Side-chain choices for a minibinder against segregation and condensation protein B

The site on segregation and condensation protein B from Alicyclobacillaceae poses a problem of mixed chemistry. Nonpolar and charged side chains lie together on helices and a long, proline-rich loop, and a binder must make up for the water it displaces from them. The binder here is a helical miniprotein of 67 residues. All structures and changes in binding come from computation, not from experiment.

Target sequence: MILPMLGALEAILFAAGSEGVTDEELAEILQLPVHECRSLCEALQEAYDERGSGLQVVQLGGSWQLLTRPEHAVYLRRMAASPMSTHLSPAALEVLAIVAYRQPISRAEIEMVRGVQSDRAIHTLVHRQLIAEVGRQDAPGRPILYGTTQTFLQAFGLRSLDDLPPLPPEPEDPEALSLFQKPPAWPRD

Starting binder: MDEKEQKLMELYFYYIFALAKKNVEDKEELEEALSKLYEYVREIFDFSDDDIFDEIFEEMKEDFFSI

Predicted starting complex, target first:
């Protein structure tokens, strides 16, 4: 019985966001006495604390809130300060990396490197203007050749593509393990 | 490490992970390649004691293998 109510409380606090909810509001929502709502909040608070969650449940100014913990503030400040504060999926980042280093490159060539279909990732990157058509391949169907944009350079703080980290020597088939050589020092700006 | 370098590190990891996955089919060999990649990236980005780097790398590795 109490476990289903803890889940409902968690959902309410998540949905309420920075406004939070008072004991009285919870009593109306949950159809419980105020003292039981307070006990549920304290139980949820303890559960979050016990598991070492990055989130906490606290009461501030009479309202219960689900908040991040102060010890993680440095990460949250970094996230908020990003000029391009959109997070790409792992698949989209993989495709973006391939285009950045192999451009001009077609979808088929991207898929050969990845070993999987990439249509959704390419569509996302085009929509966010991180890649664009830069030409057409001279092959049947005249497939689009993709490259990175000025938006990409700005998002990654690059003056030009020459500022990308250097790659190890081109990998030998099939030994990707030989990718690692002592790199040149990365330019600092 | 500043934000630019962190983003470039992540991009570089994704490229190298894609190459390793494409060229190495044996799971044990792939794990060895990723260990070498980890050491190489730490030298490029010149941070040896940043627990944040280790956490990001492990998260990206788990995401990569879950595909």
């Amino acid at each position: 019985m109490i476990l289903p109510m803890l889940g409902a409380l968690e959902a309410i606090l998540f949905a309420a966001g920075s406004e939070g909810v008072t004991d009285e509001e919870l009593a109306e929502i949950l159809q419980l006495p105020v003292h039981e709502c307070r006990s549920l909040c304290e139980a949820l608070q303890e559960a979050y604390d016990e598991r070492g969650s990055g989130l906490q449940v606290v009461q501030l100014g009479g309202s219960w809130q689900l908040l991040t913990r102060p010890e993680h503030a440095v990460y949250l400040r970094r996230m908020a300060a990003s000029p391009m504060s959109t997070h790409l999926s792992p698949a989209a980042l993989e495709v973006l990396a391939i285009v950045a280093y192999r451009q001009p490159i077609s979808r088929a060539e991207i898929e050969m490197v990845r070993g999987v279909q990439s249509d959704r990732a390419i569509h996302t990157l085009v929509h966010r203007q991180l890649i664009a058509e830069v030409g057409r391949q001279d092959a049947p169907g005249r497939p689009i050749l993709y490259g990175t944009t000025q938006t990409f350079l700005q998002a990654f703080g690059l003056r030009s593509l020459d500022d990308l980290p250097p790659l190890p020597p081109e990998p030998e088939d099939p030994e990707a393990l030989s990718l690692f050589q002592k790199p040149p020092a990365w330019p600092r700006d | 490490m500043d934000e630019k370098e962190q983003k470039l590190m992540e991009l570089y990891f994704y490229y190298i992970f894609a190459l390793a996955k494409k060229n190495v089919e044996d799971k044990e060999e792939l794990e060895e390649a990723l260990s070498k990649l980890y050491e190489y990236v730490r030298e490029i980005f010149d941070f040896s004691d940043d627990d944040i780097f280790d956490e990001i790398f492990e998260e990206m590795k788990e995401d990569f293998f879950s595909i």

Each mutant is made from the incumbent, the best design so far, and compared with it.

The first mutant combines Y12F and Y15D in binder helix 1. The starting design has no reliable placement on the target, so neither tyrosine has known partners. The mutant is predicted to bind more weakly and is dropped. It cannot be placed reliably either, which leaves the loss unexplained.

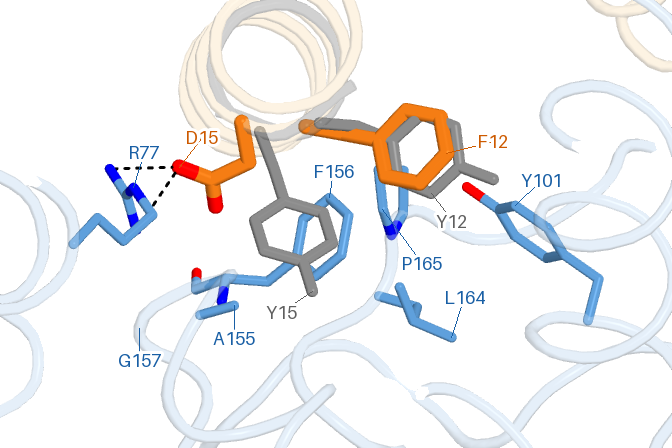
Y12F and Y15D near target Y101, F156 and P165, with the old binder laid onto the new pose, old side chains gray, new ones orange and target residues blue. Here and below, any dashes link polar atoms that lie close in one sampled model; the text goes by what most predictions agree on, which may be fewer bonds.

K7L replaces a helix 1 lysine whose contacts are likewise unknown. The substitution is predicted to be advantageous and is kept. The binder now takes a defined position, with L7 against target F156. Leucine probably covers this aromatic ring without the cost of burying a charge.

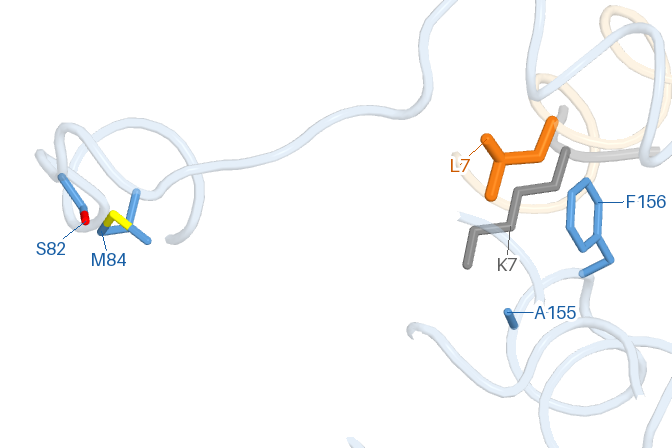
K7L with target A155 and F156.

K4R in helix 1 comes with D63K in helix 3. Binder K4 hydrogen-bonds to the backbone of target Q154 and lies against F156 and G157, while binder D63 grazes target P90. This mutant is expected to be a stronger binder and becomes the incumbent. R4 retains only the contact with target F156, and K63 still just brushes target P90, so the contacts do not explain the gain.

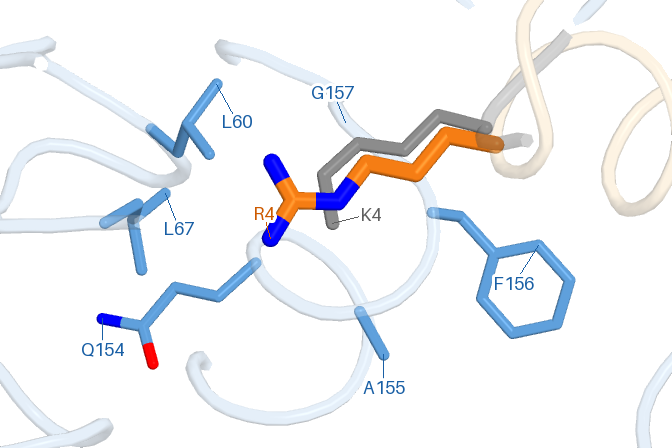
K4R beside target Q154, F156 and G157.

Y12D and L19K put charges into helix 1. Binder Y12 rests on target P165, P166 and L167 and hydrogen-bonds to the P166 backbone, and binder L19 touches target P183. The pair is predicted to be severely damaging, and no dependable pose remains. Charges probably suit this nonpolar loop poorly, though either substitution could be responsible.

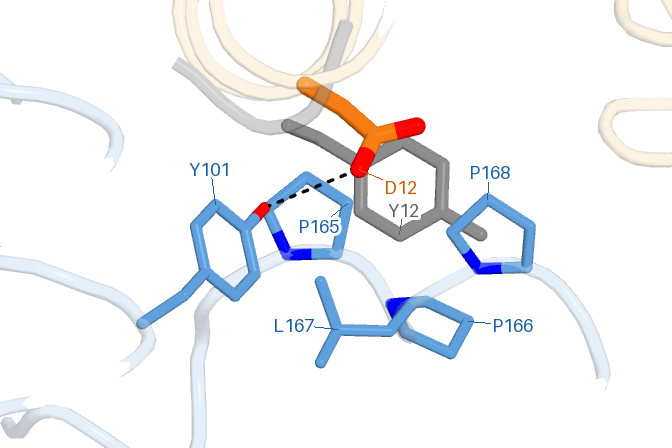
Y12D with target P165, P166 and L167.

L11F accompanies A33S in helix 2. Binder L11 sits among target L96, A97, F152 and F156, and binder A33 meets target L179 and F180. Binding is predicted to be far weaker, and the binder's placement becomes uncertain. Phenylalanine may overfill the pocket, or serine may be too polar for its neighbors.

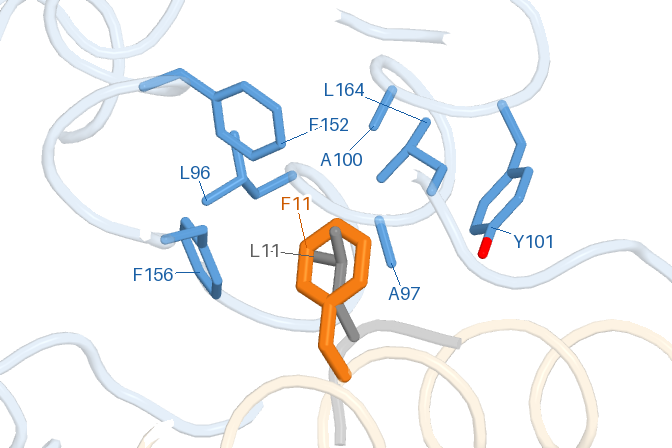
L11F among target L96, A97, F152 and F156.

Y15F removes the hydroxyl from a ring that lies against target A97, I98, Y101, R102 and L167. The mutant is predicted to bind more weakly. Phenylalanine keeps the same partners, and binder A20 adds a contact with target L179, so the contacts show no obvious cause. The hydroxyl may suit the polar surroundings of target R102.

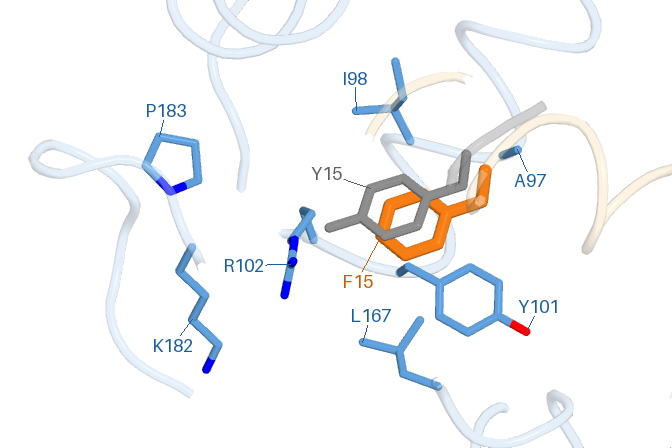
Y15F with target I98, Y101, R102 and L167.

Y14V shortens a helix 1 side chain that covers target P90, L93 and E94. A much weaker binder is expected. Valine touches target L93, E94 and A97 but misses P90, and farther away binder N23 loses its hydrogen bond to the target L179 backbone. The broad ring may help seat the whole helix, and valine is also a poor helix former.

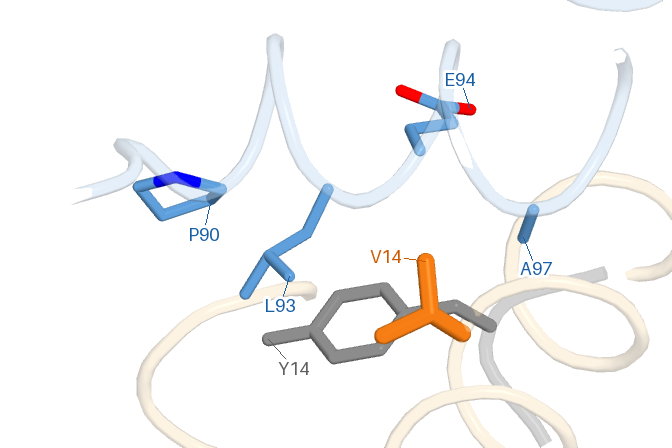
Y14V beside target P90, L93, E94 and A97.

A18F in helix 1 is paired with F45H in a binder loop. A18 touches target E94, and F45 touches target P165. Together they are predicted to be damaging. F18 reaches target V113 and R114, while H45 keeps target P165 and adds packing and a backbone hydrogen bond with P166. These new contacts do not account for the loss or show which substitution causes it.

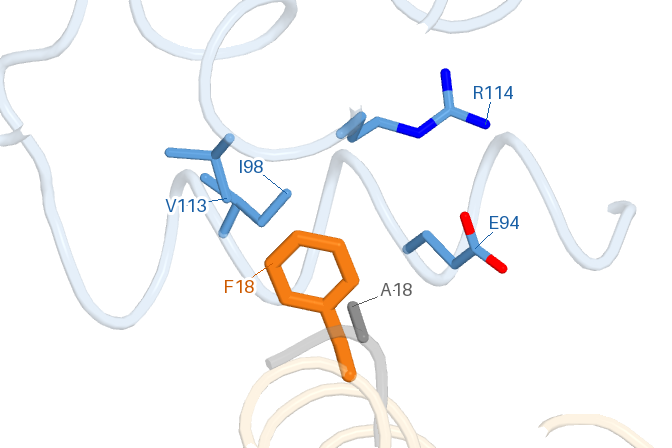
A18F with target E94, V113 and R114.

K22N and L30F alter helices 1 and 2. Binder K22 hydrogen-bonds to the backbone of target M112, and binder L30 only skims target L179. The mutant is predicted to bind more weakly. N22 bonds to the target V113 backbone instead, and F30 finds no lasting partner. Neither change is tested alone, but the added ring seems to offer the interface little.

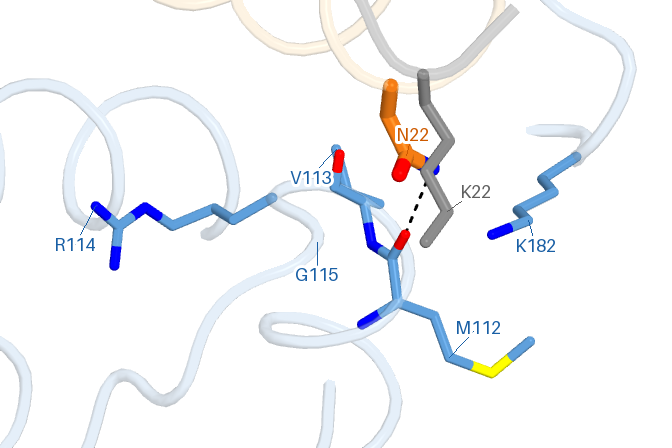
K22N near target M112 and V113.

E3W replaces a glutamate near the start of helix 1 that forms a salt bridge with target R77. It is predicted to be tolerated, with no clear change, and the incumbent stays. Tryptophan lies on target A73, L76 and A80, while binder D2 leaves target P70. The new nonpolar packing may roughly repay the lost interactions.

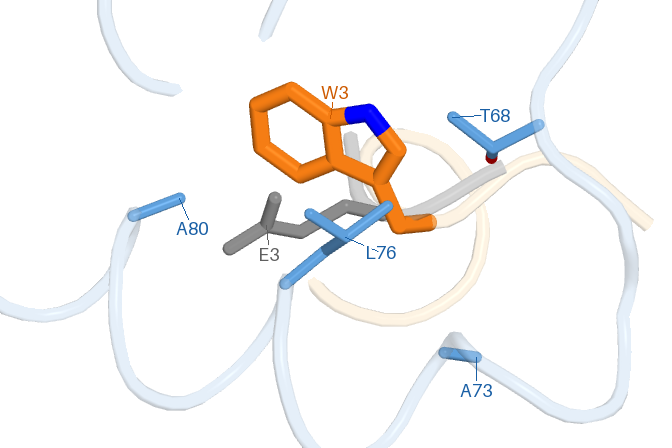
E3W with target A73, L76 and A80, the old binder laid onto the new pose.

A18K puts a long, positive side chain in place of the alanine beside target E94. Predicted binding is about the same, and the substitution is not kept. Lysine touches target E94 and R114 and hydrogen-bonds to the R114 backbone, and binder K36 gains a salt bridge with target D173. The cost of taking charged groups out of water may cancel these gains.

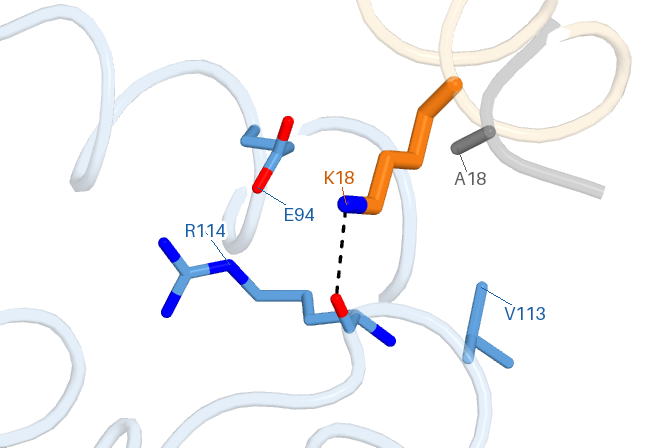
A18K beside target E94, V113 and R114.

E10R and A18L both fall in helix 1, where E10 has no regular partner and A18 touches target E94. The mutant is predicted to bind more tightly, and both substitutions carry forward. L18 settles against target I98 and V113, and binder L19 and K22 now reach target W186, with K22 giving up its bond to target M112. R10 makes no lasting contact, so leucine's nonpolar fit is the likelier cause, although an effect of charge cannot be excluded.

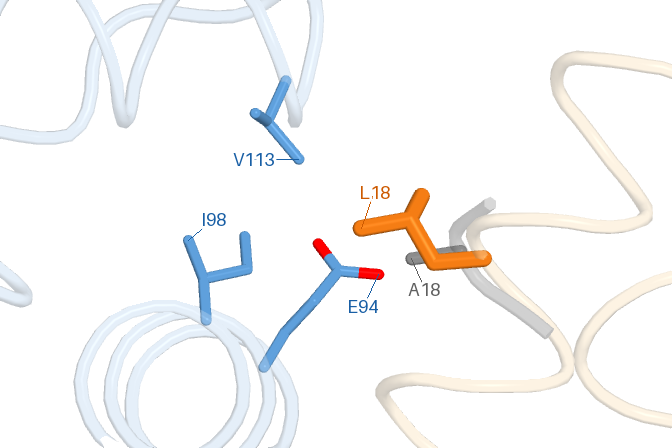
A18L with target E94, I98 and V113.

I44K in helix 2 comes with D51E in helix 3. Binder I44 rests on target P166, whereas binder D51 has no consistent target contact. This is expected to be a far weaker binder. K44 hardly reaches the proline, E51 stays unengaged, and binder L19 loses target Q181 and W186. Lost nonpolar packing along the target loop is a plausible cause.

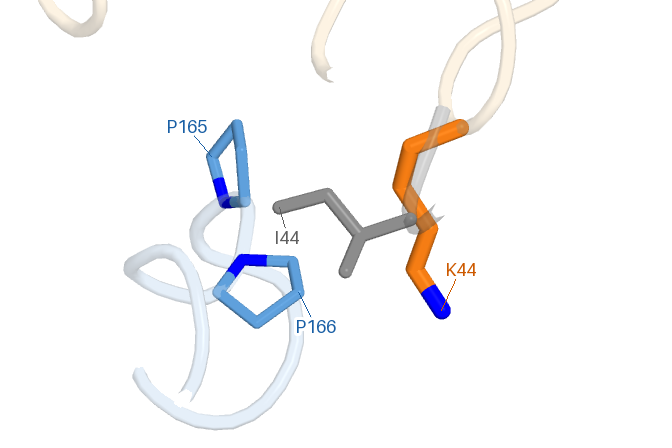
I44K, from the pair with D51E, near target P165 and P166.

I44K alone replaces the same isoleucine on target P166. It too is predicted to be severely damaging, so the loss does not require D51E. Lysine holds no stable contact, and binder N23 and Y40 lose their hydrogen bonds to the backbones of target Q181 and L167, respectively. Isoleucine probably helps hold helix 2 against the loop.

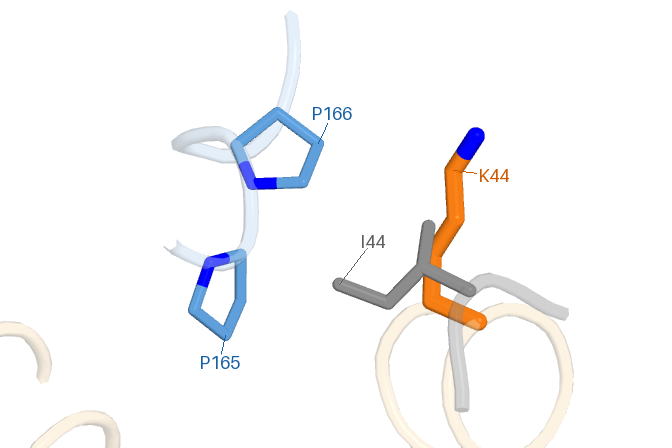
I44K alone with target P165 and P166.

L19E is then combined with I44K. Binder L19 lies against target F180, Q181 and W186, and I44 against target P166. Much weaker binding is predicted. E19 keeps target F180 and forms a salt bridge with R102 but loses Q181 and W186, while K44 only grazes its proline. The salt bridge does not rescue the mutant, and since I44K alone causes a large loss, glutamate's own effect is unclear.

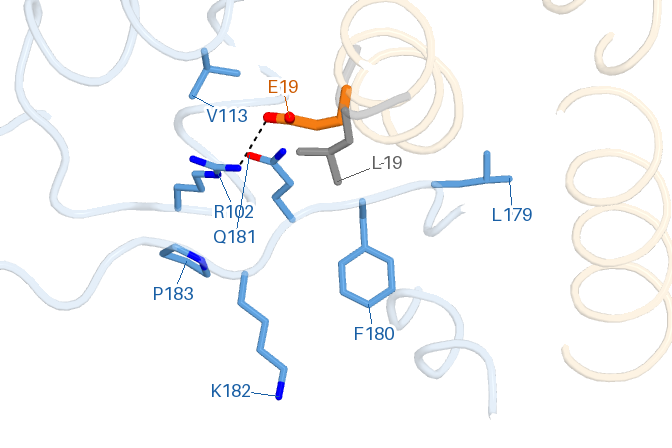
L19E among target R102, F180 and Q181.

Y12S and K22L change two helix 1 contacts. Binder Y12 touches target P165 and L167 and bonds to the P166 backbone, and binder K22 lies on target W186. The mutant is predicted to bind far more weakly and cannot be placed with confidence. Serine is probably too short to stand in for tyrosine, though K22L may contribute.

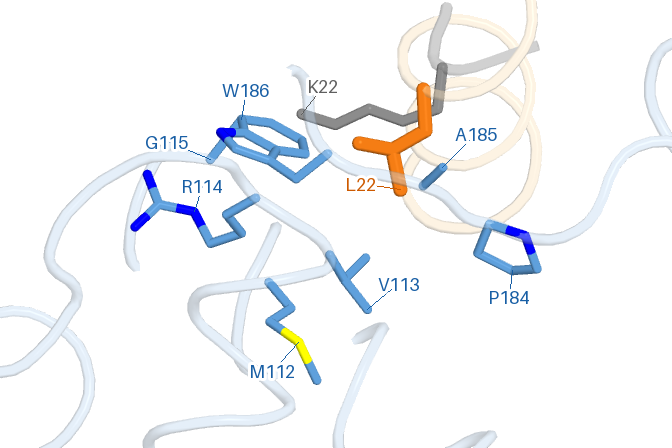
K22L near target M112, V113 and W186.

L37I changes the branching of a helix 2 side chain that touches target F180. It is predicted to be advantageous and joins the incumbent. Isoleucine keeps that partner while other contacts shift: binder Y12 trades target L167 for Y101 and P166, and binder L19 trades target Q181 for L167. The new shape may let the target loop sit better across the binder.

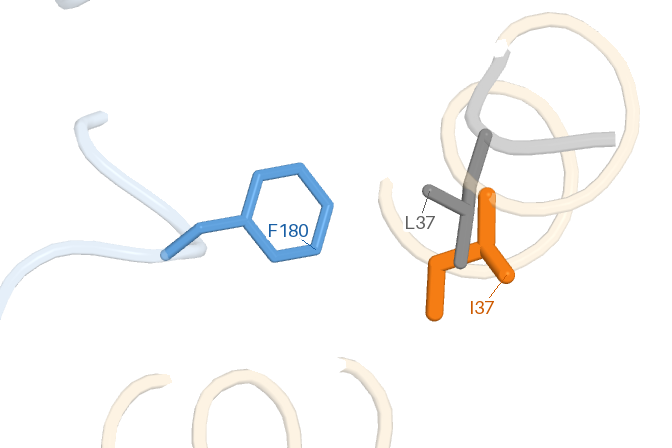
L37I beside target F180, the old binder laid onto the new pose.

I16L and L19E lie a turn apart in helix 1. I16 touches target P168 and F180, and L19 touches target L167, F180 and W186. A far weaker binder is expected. L16 keeps only target P168, and E19 has no steady partner. Uncovering this nonpolar patch is the likely cause, but the two substitutions cannot be separated.

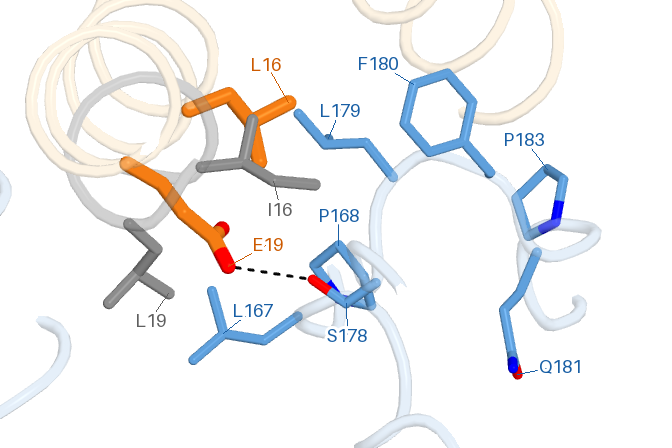
I16L and L19E with target L167, P168 and F180.

The best design carries K4R, K7L, E10R, A18L, L37I and D63K. It is predicted to bind far more tightly than the start, with a confidently modelled interface.

Final binder: MDEREQLLMRLYFYYIFLLAKKNVEDKEELEEALSKIYEYVREIFDFSDDDIFDEIFEEMKEKFFSI

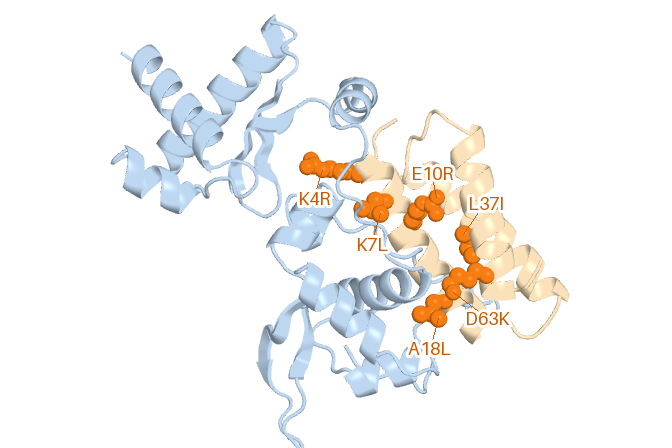
The final complex, with the target pale blue, the binder pale orange and side chains that differ from the start as orange spheres.

The predictions favor a largely nonpolar face on binder helix 1. Leucines at 7, 8 and 11 gather around target F156, and leucine at 18 meets target I98, V113 and W186. Tyrosine is favored over valine at binder position 14 and over phenylalanine at 15. Tyrosine also appears to suit position 12, where it both packs and hydrogen-bonds to the target loop, although that position changes only in double mutants. Along the same loop, the favored design covers target F180 with aliphatic binder residues I16, L19 and I37, and target P165 with binder I44 and F45. Binder N23 and Y40 supply hydrogen bonds to the loop's backbone.

The predictions argue against lysine at binder positions 7 and 44. On the less direct evidence of paired substitutions, they also disfavor charge at 19, small polar residues at 12 and a larger ring at 11. Positions 3 and 18 allow some variety, but an added hydrogen bond or salt bridge does not by itself mean tighter predicted binding.